Scientist: The target is a bacterial DUF1810 domain-containing protein, and the binder is an antibody Fv, with each chain numbered sequentially.

Target: MWYEKIYMVDYKLQRFLDAQQGVYNQALAEVKNGKKYSHWIWYIFPQLKGLGMSYNSQYYGICGKEEAEAYLAHPILGVRLREITTVFLQLKGKTAVDVFGGLDAMKVLSCMTLFNEVASDDLFQKVIDLYFQGRLDETTKKILNKY

Starting design: VH: DVQLQESGPSLVKPSQTLSLTCSVTGDSIIRQFYSWIRKFPGNRLEYMGFVLSKGRYFYNPSLKSRISITRDTSKNQYYLDLNSVTTEDTATYYCANTSPDYWGQGTLVTVSA VL: DIVLTQSPATLSVTPGNSVSLSCRASQSVSNYLHWYQQKSHESPRLLIKYASERISGIPSRFSGSGSGTDFTLSINSVETEDFGMYFCQQVVTLLTTFGGGTKLEIK

Predicted starting complex, target first:
């Protein structure tokens, strides 16, 4: 029973490991240089399932708090998310739109809101405060609170 | 900067519960998750598991219901309880973060009558 | 479960010579394999992440290669400080697994 649950969580997270292979270092470099040029937002800054209608928004959608916690605890995925989030937090003279563009900046806010709900530290809240004037993604909060 | 220190008994009798403490300094355990890993006399390493907030956990199936990992954020400590030990549980026990790139020094626990 | 098999179990080498340590996975782990060194009376130390990315501060004589199921750790011109245990680790699953280790010892 309980190890079947572990296998199901590992199986779901595998999609992120596959997508990030060969892409994560490029994504990190682009954010460090202050501008996203490539298409990677869904699997580098994951969002809650149900926010978008595209194939990628649905396929890479995080299914709830349990998956989000497992993502942060994952020895690869959690480390990468914290690393790229820290790099973004440390940029100077940039807005979130400058770095990601309008649509992807909103996806970053959704990601920060989701992981802020399951992290006990303030890394994700710091990004929300600095780049989004402390305003959370209310749709993400509503979906999380219903379940 | 981050320091991990295991503490507990070095000798435990068969059928008893092995209880260990990991004290974390230089970081808050709220910010990272910590795990237990053990090294058997033949140098085999076994990842034992970790616990998340609100009682969510991921334990090695080989340990089944014998293992419990808990934490106390006010003391910045993680705990390992391993029930019903046998001589096969003789090992050096480490706490580590989940990567793991921060390891404690390890503590040898011998299970012997 | 993903089983990692390391070979040889023990490798005797004269300082100055080069060695290669093997790690084979029971199923593909892509490049999600790390290498650790553990010297006597010390905790494990991360050397290589993602099969080939050397950790900052690790000497350039250490290198990693491979992907999928077959991985190699190479040490060019072994120094006396390099003797000890070497472990590979797969990091695909939340409960990661380690190889059985290779002991590197002086010949």

Colleague: All structures and binding effects here are model predictions, not experimental findings.

Scientist: The first candidate is heavy S53→H, in CDR-H2, where the serine hydrogen-bonds to target E69. What happens?

Colleague: The predicted effect is positive, making this the best design so far. Histidine packs against target S120 and hydrogen-bonds to it, while heavy R56 gains a hydrogen bond to the target E66 backbone. Heavy R31 and light L94 lose some packing, but reaching the target's S120 loop probably outweighs that.

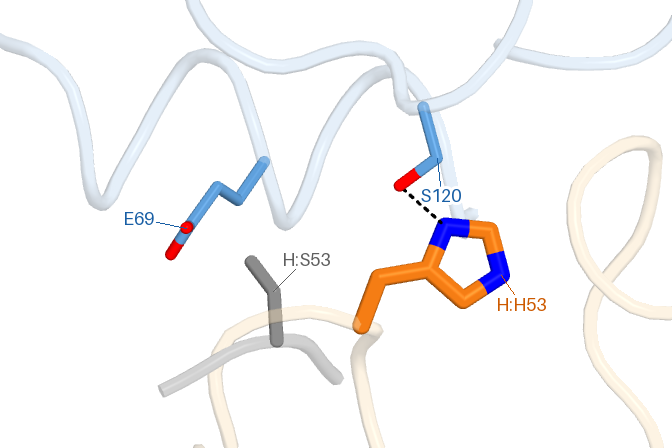
Heavy S53→H near target E69 and S120, with the old side chain gray, the new one orange and target residues blue. Throughout, dashed lines are the polar contacts of just the one model drawn; the description keeps to bonds found in a majority of the models.

Scientist: What about heavy H53→S/R56→K? That restores the serine and changes the arginine, which contacts target E66 and forms a salt bridge with E69.

Colleague: Predicted affinity is lower. Serine only grazes target E69, and lysine moves the salt bridge to E66 without keeping the backbone hydrogen bond. Undoing the earlier gain could explain this, so the lysine's share is unclear.

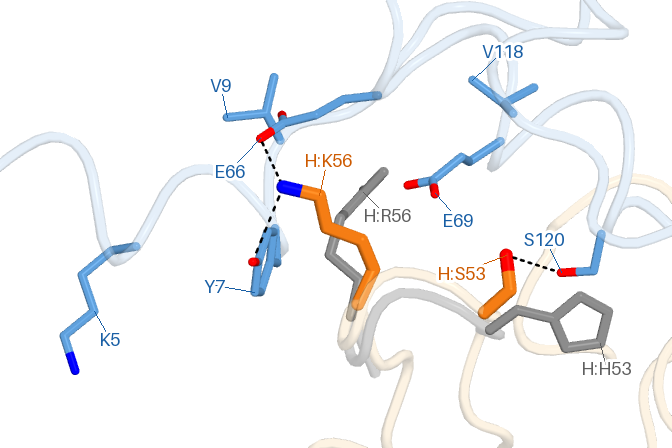
Heavy H53→S/R56→K with target E66, E69 and S120.

Scientist: Next is heavy L52→Y with light Y32→I/V91→N/L94→Y. Heavy L52 touches target E69. Light Y32 lies against target L17, I76 and R80, hydrogen-bonding to R80 and the L17 backbone. Light V91 meets target I76, and light L94 contacts target V9, D10 and H74.

Colleague: It scores far below the best design so far, and no reliable binding arrangement emerges. Losing the tyrosine's hydroxyl and disturbing hydrophobic packing are plausible causes, but no single swap can be blamed.

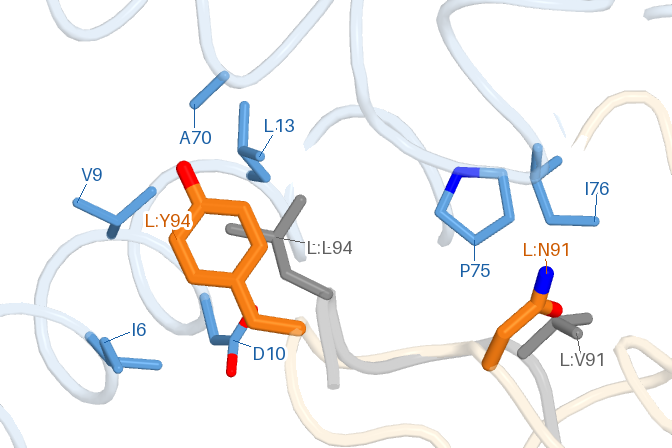
Light V91→N/L94→Y laid onto the earlier design's pose, near target V9, D10, P75 and I76.

Scientist: And heavy Y57→Q, at a CDR-H2 position that only brushes target W2?

Colleague: Predicted affinity is about the same, so the swap is not kept. Glutamine makes no lasting contact, while heavy Y59 and P61 meet target W2. The ring seems dispensable.

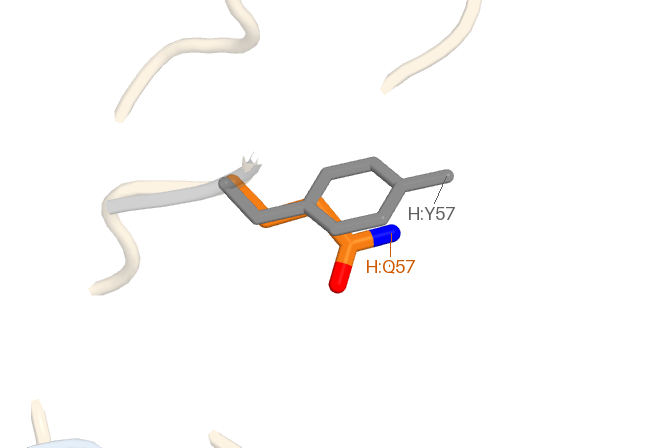
Heavy Y57→Q, with no target residue close enough to draw.

Scientist: Suppose it is paired, as heavy I30→T/Y57→Q. The isoleucine, in CDR-H1, rests against target S120.

Colleague: Again the predicted effect is neutral, and neither swap is kept. Threonine preserves the packing, and its backbone hydrogen-bonds to target S120. Either beta-branched side chain appears to fit.

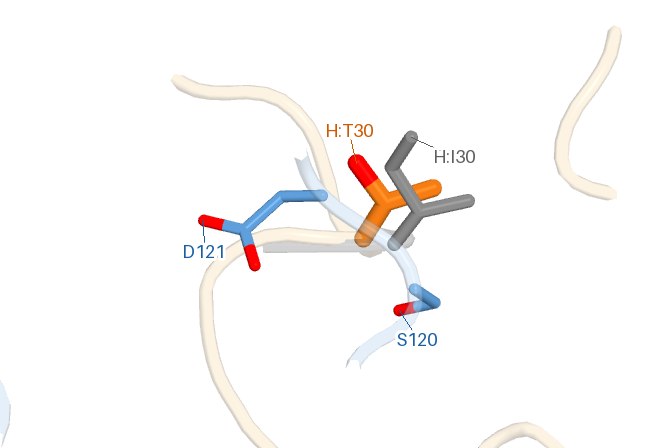
Heavy I30→T beside target S120 and D121.

Scientist: How does heavy L52→Y/Y57→Q fare? The leucine lies against target E69, and the tyrosine at 57 skims W2.

Colleague: The pair is predicted to weaken binding. Heavy Y52 contacts target E69 and A73 and hydrogen-bonds to the V118 backbone, but heavy R56 loses its hydrogen bond to target E66. Since glutamine alone is neutral, the new ring probably fits poorly among its present neighbours.

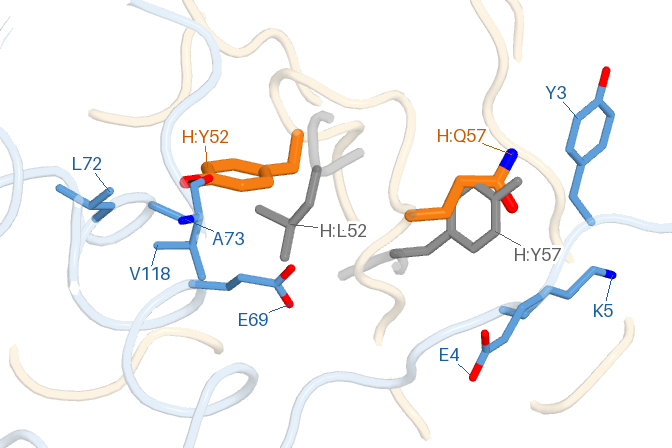
Heavy L52→Y/Y57→Q with target Y3, E69, A73 and V118.

Scientist: In CDR-H3, heavy T98 has only slight contact with target A73 and P75. What does T98→D do?

Colleague: The predicted effect is strongly negative, and the complex cannot be placed with confidence. Those nonpolar target residues offer a carboxylate no partner, so shielding it from water may be costly.

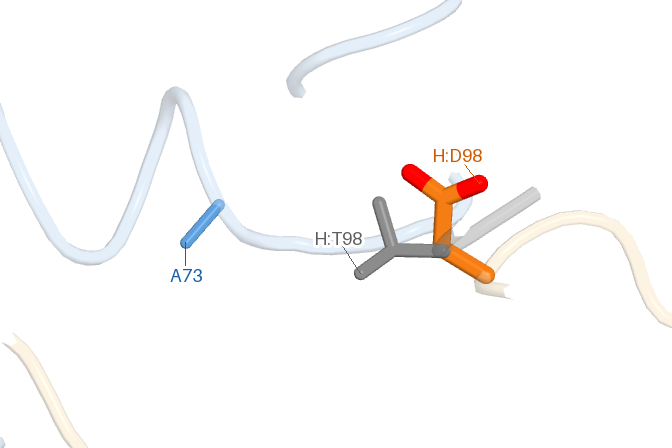
Heavy T98→D near target A73.

Scientist: Then comes heavy F33→V/Y57→Q. The phenylalanine, in CDR-H1, sits on target A73, while the tyrosine still grazes W2.

Colleague: This is predicted to improve binding, and both swaps carry forward. Neither new residue holds a steady contact, and heavy H53 loses its hydrogen bond to target S120. However, heavy L52 now reaches target A73, and light V91 reaches target P75. With glutamine neutral alone, valine is the likely cause, perhaps by letting its neighbours settle closer.

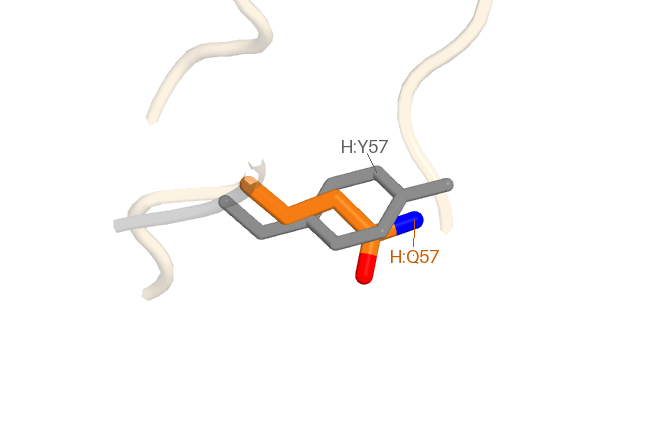
Heavy Y57→Q, with no target residue within drawing range.

Scientist: What of heavy H53→P with light L95→R? The histidine touches target S120, and the CDR-L3 leucine touches target I6.

Colleague: Predicted affinity falls, and the antibody shifts on the target. Proline still meets target S120, while arginine packs against target M8 and hydrogen-bonds to its backbone. Heavy L52 leaves target A73, and heavy R56 leaves target E66. Either swap could drive this apparently unfavorable shift.

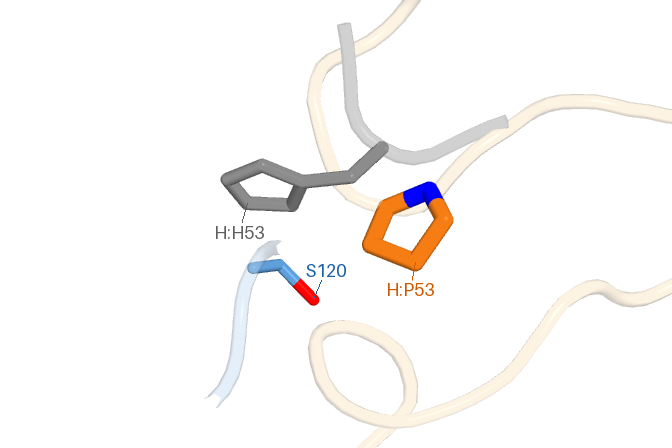
Heavy H53→P beside target S120.

Scientist: Take heavy H53→L with light Y32→F. That changes the residue against target S120, and the CDR-L1 tyrosine engaging target L17, I76 and R80.

Colleague: Predicted affinity is much lower, with no dependable placement of the antibody. Phenylalanine keeps the ring but lacks the hydroxyl, and leucine's side chain cannot hydrogen-bond either. Polar groups may matter at either site or both.

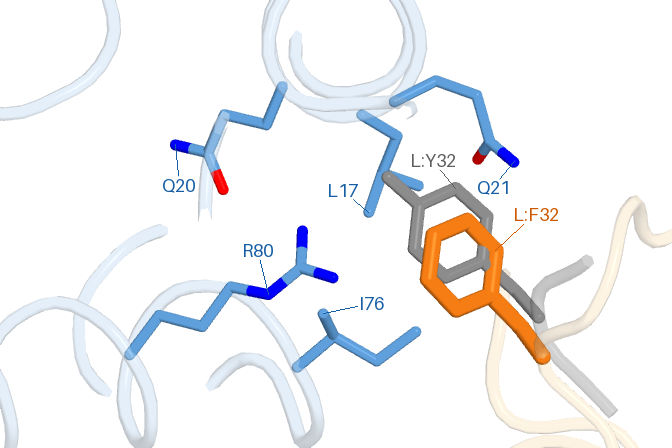
Light Y32→F among target L17, Q21, I76 and R80.

Scientist: And light N31→H/Y32→V/V91→L/T93→L? N31 skims target Q21, Y32 has the same partners as before, V91 rests on target P75 and I76, and T93 meets target D10.

Colleague: The combination is predicted to impair binding severely, leaving the arrangement too uncertain to read contacts. Light Y32 is again replaced, which makes it a suspect, though the other swaps may contribute.

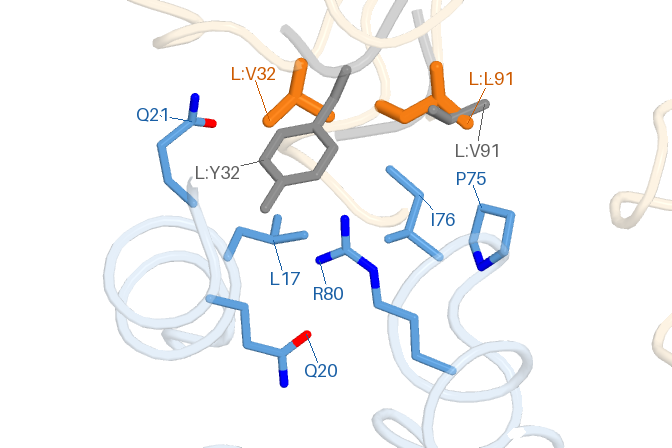
Light Y32→V/V91→L near target L17, P75, I76 and R80.

Scientist: What about light L94→V alone? This CDR-L3 leucine packs against target V9 and H74, and its backbone hydrogen-bonds to target D10.

Colleague: It scores below the best design so far. Valine touches target A70 and H74 but loses V9 and the D10 hydrogen bond. Despite some new contacts nearby, light S30 also loses target Q21, and light Y32 stops packing on target R80. Leucine's length and shape probably seat the light chain better.

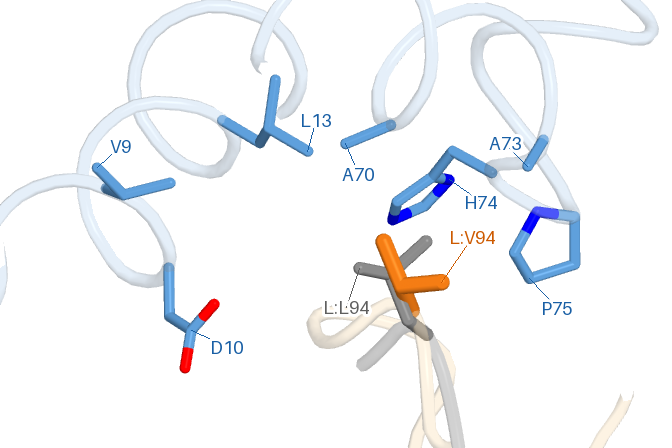
Light L94→V among target V9, D10, A70 and H74.

Scientist: Now heavy I30→T/L52→Y/F58→M/S99→P. I30 contacts target S120 and D121, L52 lies on target E69 and A73, F58 touches target I6, and S99 grazes target V79.

Colleague: Predicted affinity is higher, and the whole set carries forward. Heavy T30 keeps target S120, heavy M58 keeps target I6, and heavy P99 brushes target P75. Heavy Y52 spans target E69, A70 and A73, while heavy H53 gains packing on target L72 and a hydrogen bond to R82. Heavy R56 again loses its hydrogen bond to target E66.

Scientist: Why would that tyrosine be acceptable now?

Colleague: Smaller residues at heavy 33 and 58 may give it room, or the other swaps may offset its cost. The credit belongs to the combination.

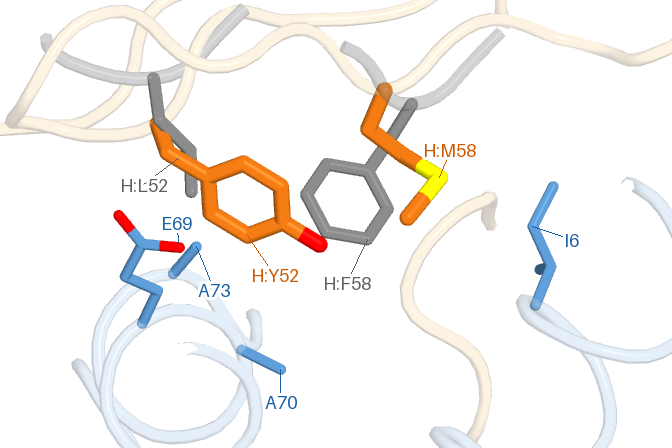
Heavy L52→Y/F58→M with target I6, E69, A70 and A73.

Scientist: How about heavy T30→Y/R31→K/F50→V with light S30→I? In that order, the old residues contact target S120, D121, A73 and Q21, the last through a hydrogen bond.

Colleague: The predicted effect is sharply negative, and no trustworthy complex forms. Crowding at heavy 30, a gap at heavy 50 or the missing serine hydroxyl could each contribute.

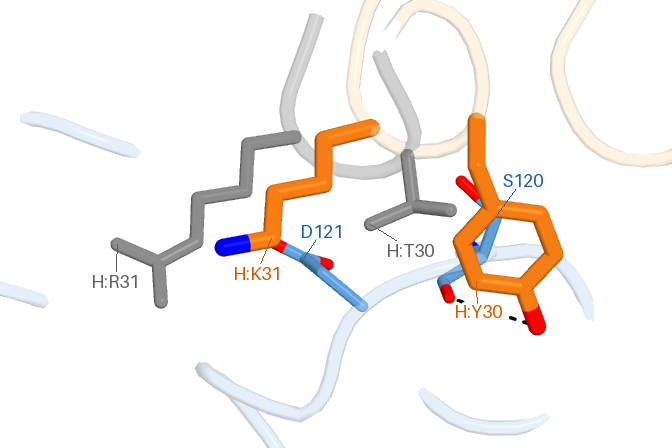
Heavy T30→Y/R31→K beside target S120 and D121.

Scientist: Light N31, in CDR-L1, hardly touches target Q21. What does N31→F give?

Colleague: It is predicted to weaken binding greatly. The ring packs on target Q21, but light Y32 loses packing on target R80, light T93 leaves target D10, and heavy K64 leaves target W2. A bulky hydrophobe may disturb this polar edge, though the contacts don't fully explain so large a drop.

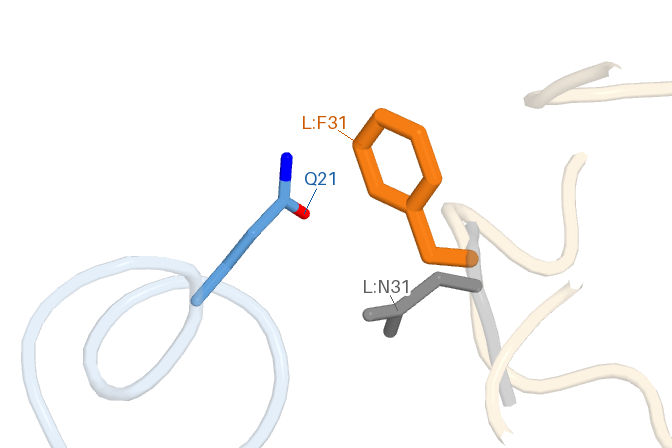
Light N31→F beside target Q21.

Scientist: And next door, light S30→K, replacing the serine that hydrogen-bonds to target Q21?

Colleague: Predicted affinity is essentially unchanged, so serine stays. Lysine packs on target Q21 and forms a salt bridge with D18. That bridge may simply compensate for the lost hydrogen bond.

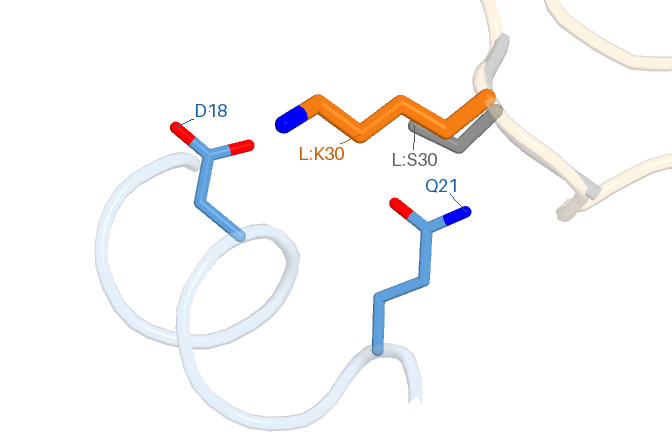
Light S30→K with target D18 and Q21.

Scientist: What about heavy T98→W, now that the threonine rests against target P75?

Colleague: That scores far below the best design so far. Tryptophan still touches target P75, but heavy T30 loses packing on target S120, and heavy H53 loses target A119 and its S120 hydrogen bond. The bulk probably pushes the heavy chain off that loop. Together with the aspartate result, this suggests a preference for something small and uncharged.

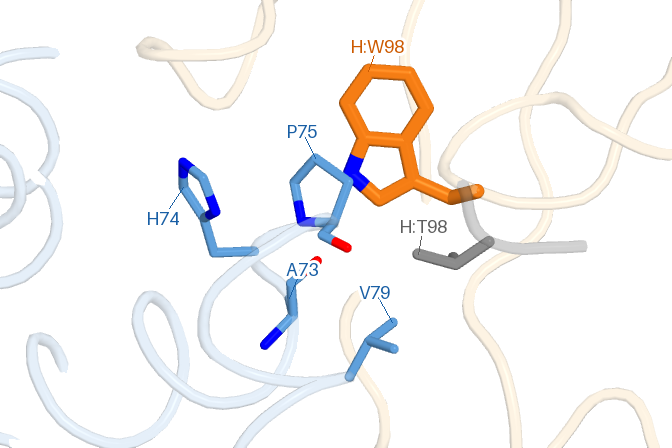
Heavy T98→W near target A73, H74, P75 and V79.

Scientist: Which design comes out best overall?

Colleague: The one carrying heavy I30→T/F33→V/L52→Y/S53→H/Y57→Q/F58→M/S99→P, with the light chain unchanged. Its predicted affinity is far higher than the starting design's, and its interface is modelled with confidence.

Final design: VH: DVQLQESGPSLVKPSQTLSLTCSVTGDSITRQVYSWIRKFPGNRLEYMGFVYHKGRQMYNPSLKSRISITRDTSKNQYYLDLNSVTTEDTATYYCANTPPDYWGQGTLVTVSA VL: DIVLTQSPATLSVTPGNSVSLSCRASQSVSNYLHWYQQKSHESPRLLIKYASERISGIPSRFSGSGSGTDFTLSINSVETEDFGMYFCQQVVTLLTTFGGGTKLEIK

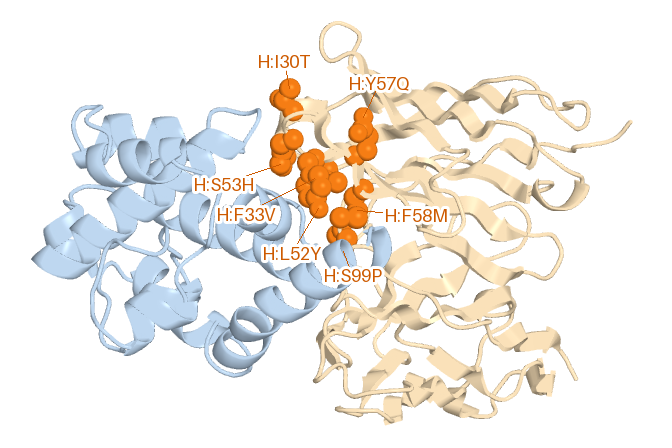
The final complex, with the target pale blue, the binder pale orange and side chains that differ from the start as orange spheres.

Scientist: So what does this target want from a binder?

Colleague: On the heavy chain, the predictions favor histidine at 53 to hydrogen-bond with target R82 and S120, and a compact residue at 30 beside that loop. Around target A73, they favor small V33 alongside F50, with Y52 supported only in combination. The best design also keeps heavy R56 for the salt bridge to target E69 and a hydrophobic residue at heavy 58 against target I6. Heavy 98 appears to need a small, uncharged side chain against target P75.

On the light chain, they favor leucine at 94 near target D10 and H74. Keeping V91 against target P75 and I76, and Y32 against target L17 and R80, looks prudent, although neither is ever swapped alone. Light 30 accepts serine or lysine, and heavy 57 accepts tyrosine or glutamine.

The predictions argue against aspartate or tryptophan at heavy 98, phenylalanine at light 31 and shortening light 94 to valine. Even a position that scarcely touches this target may have little tolerance for added bulk or charge.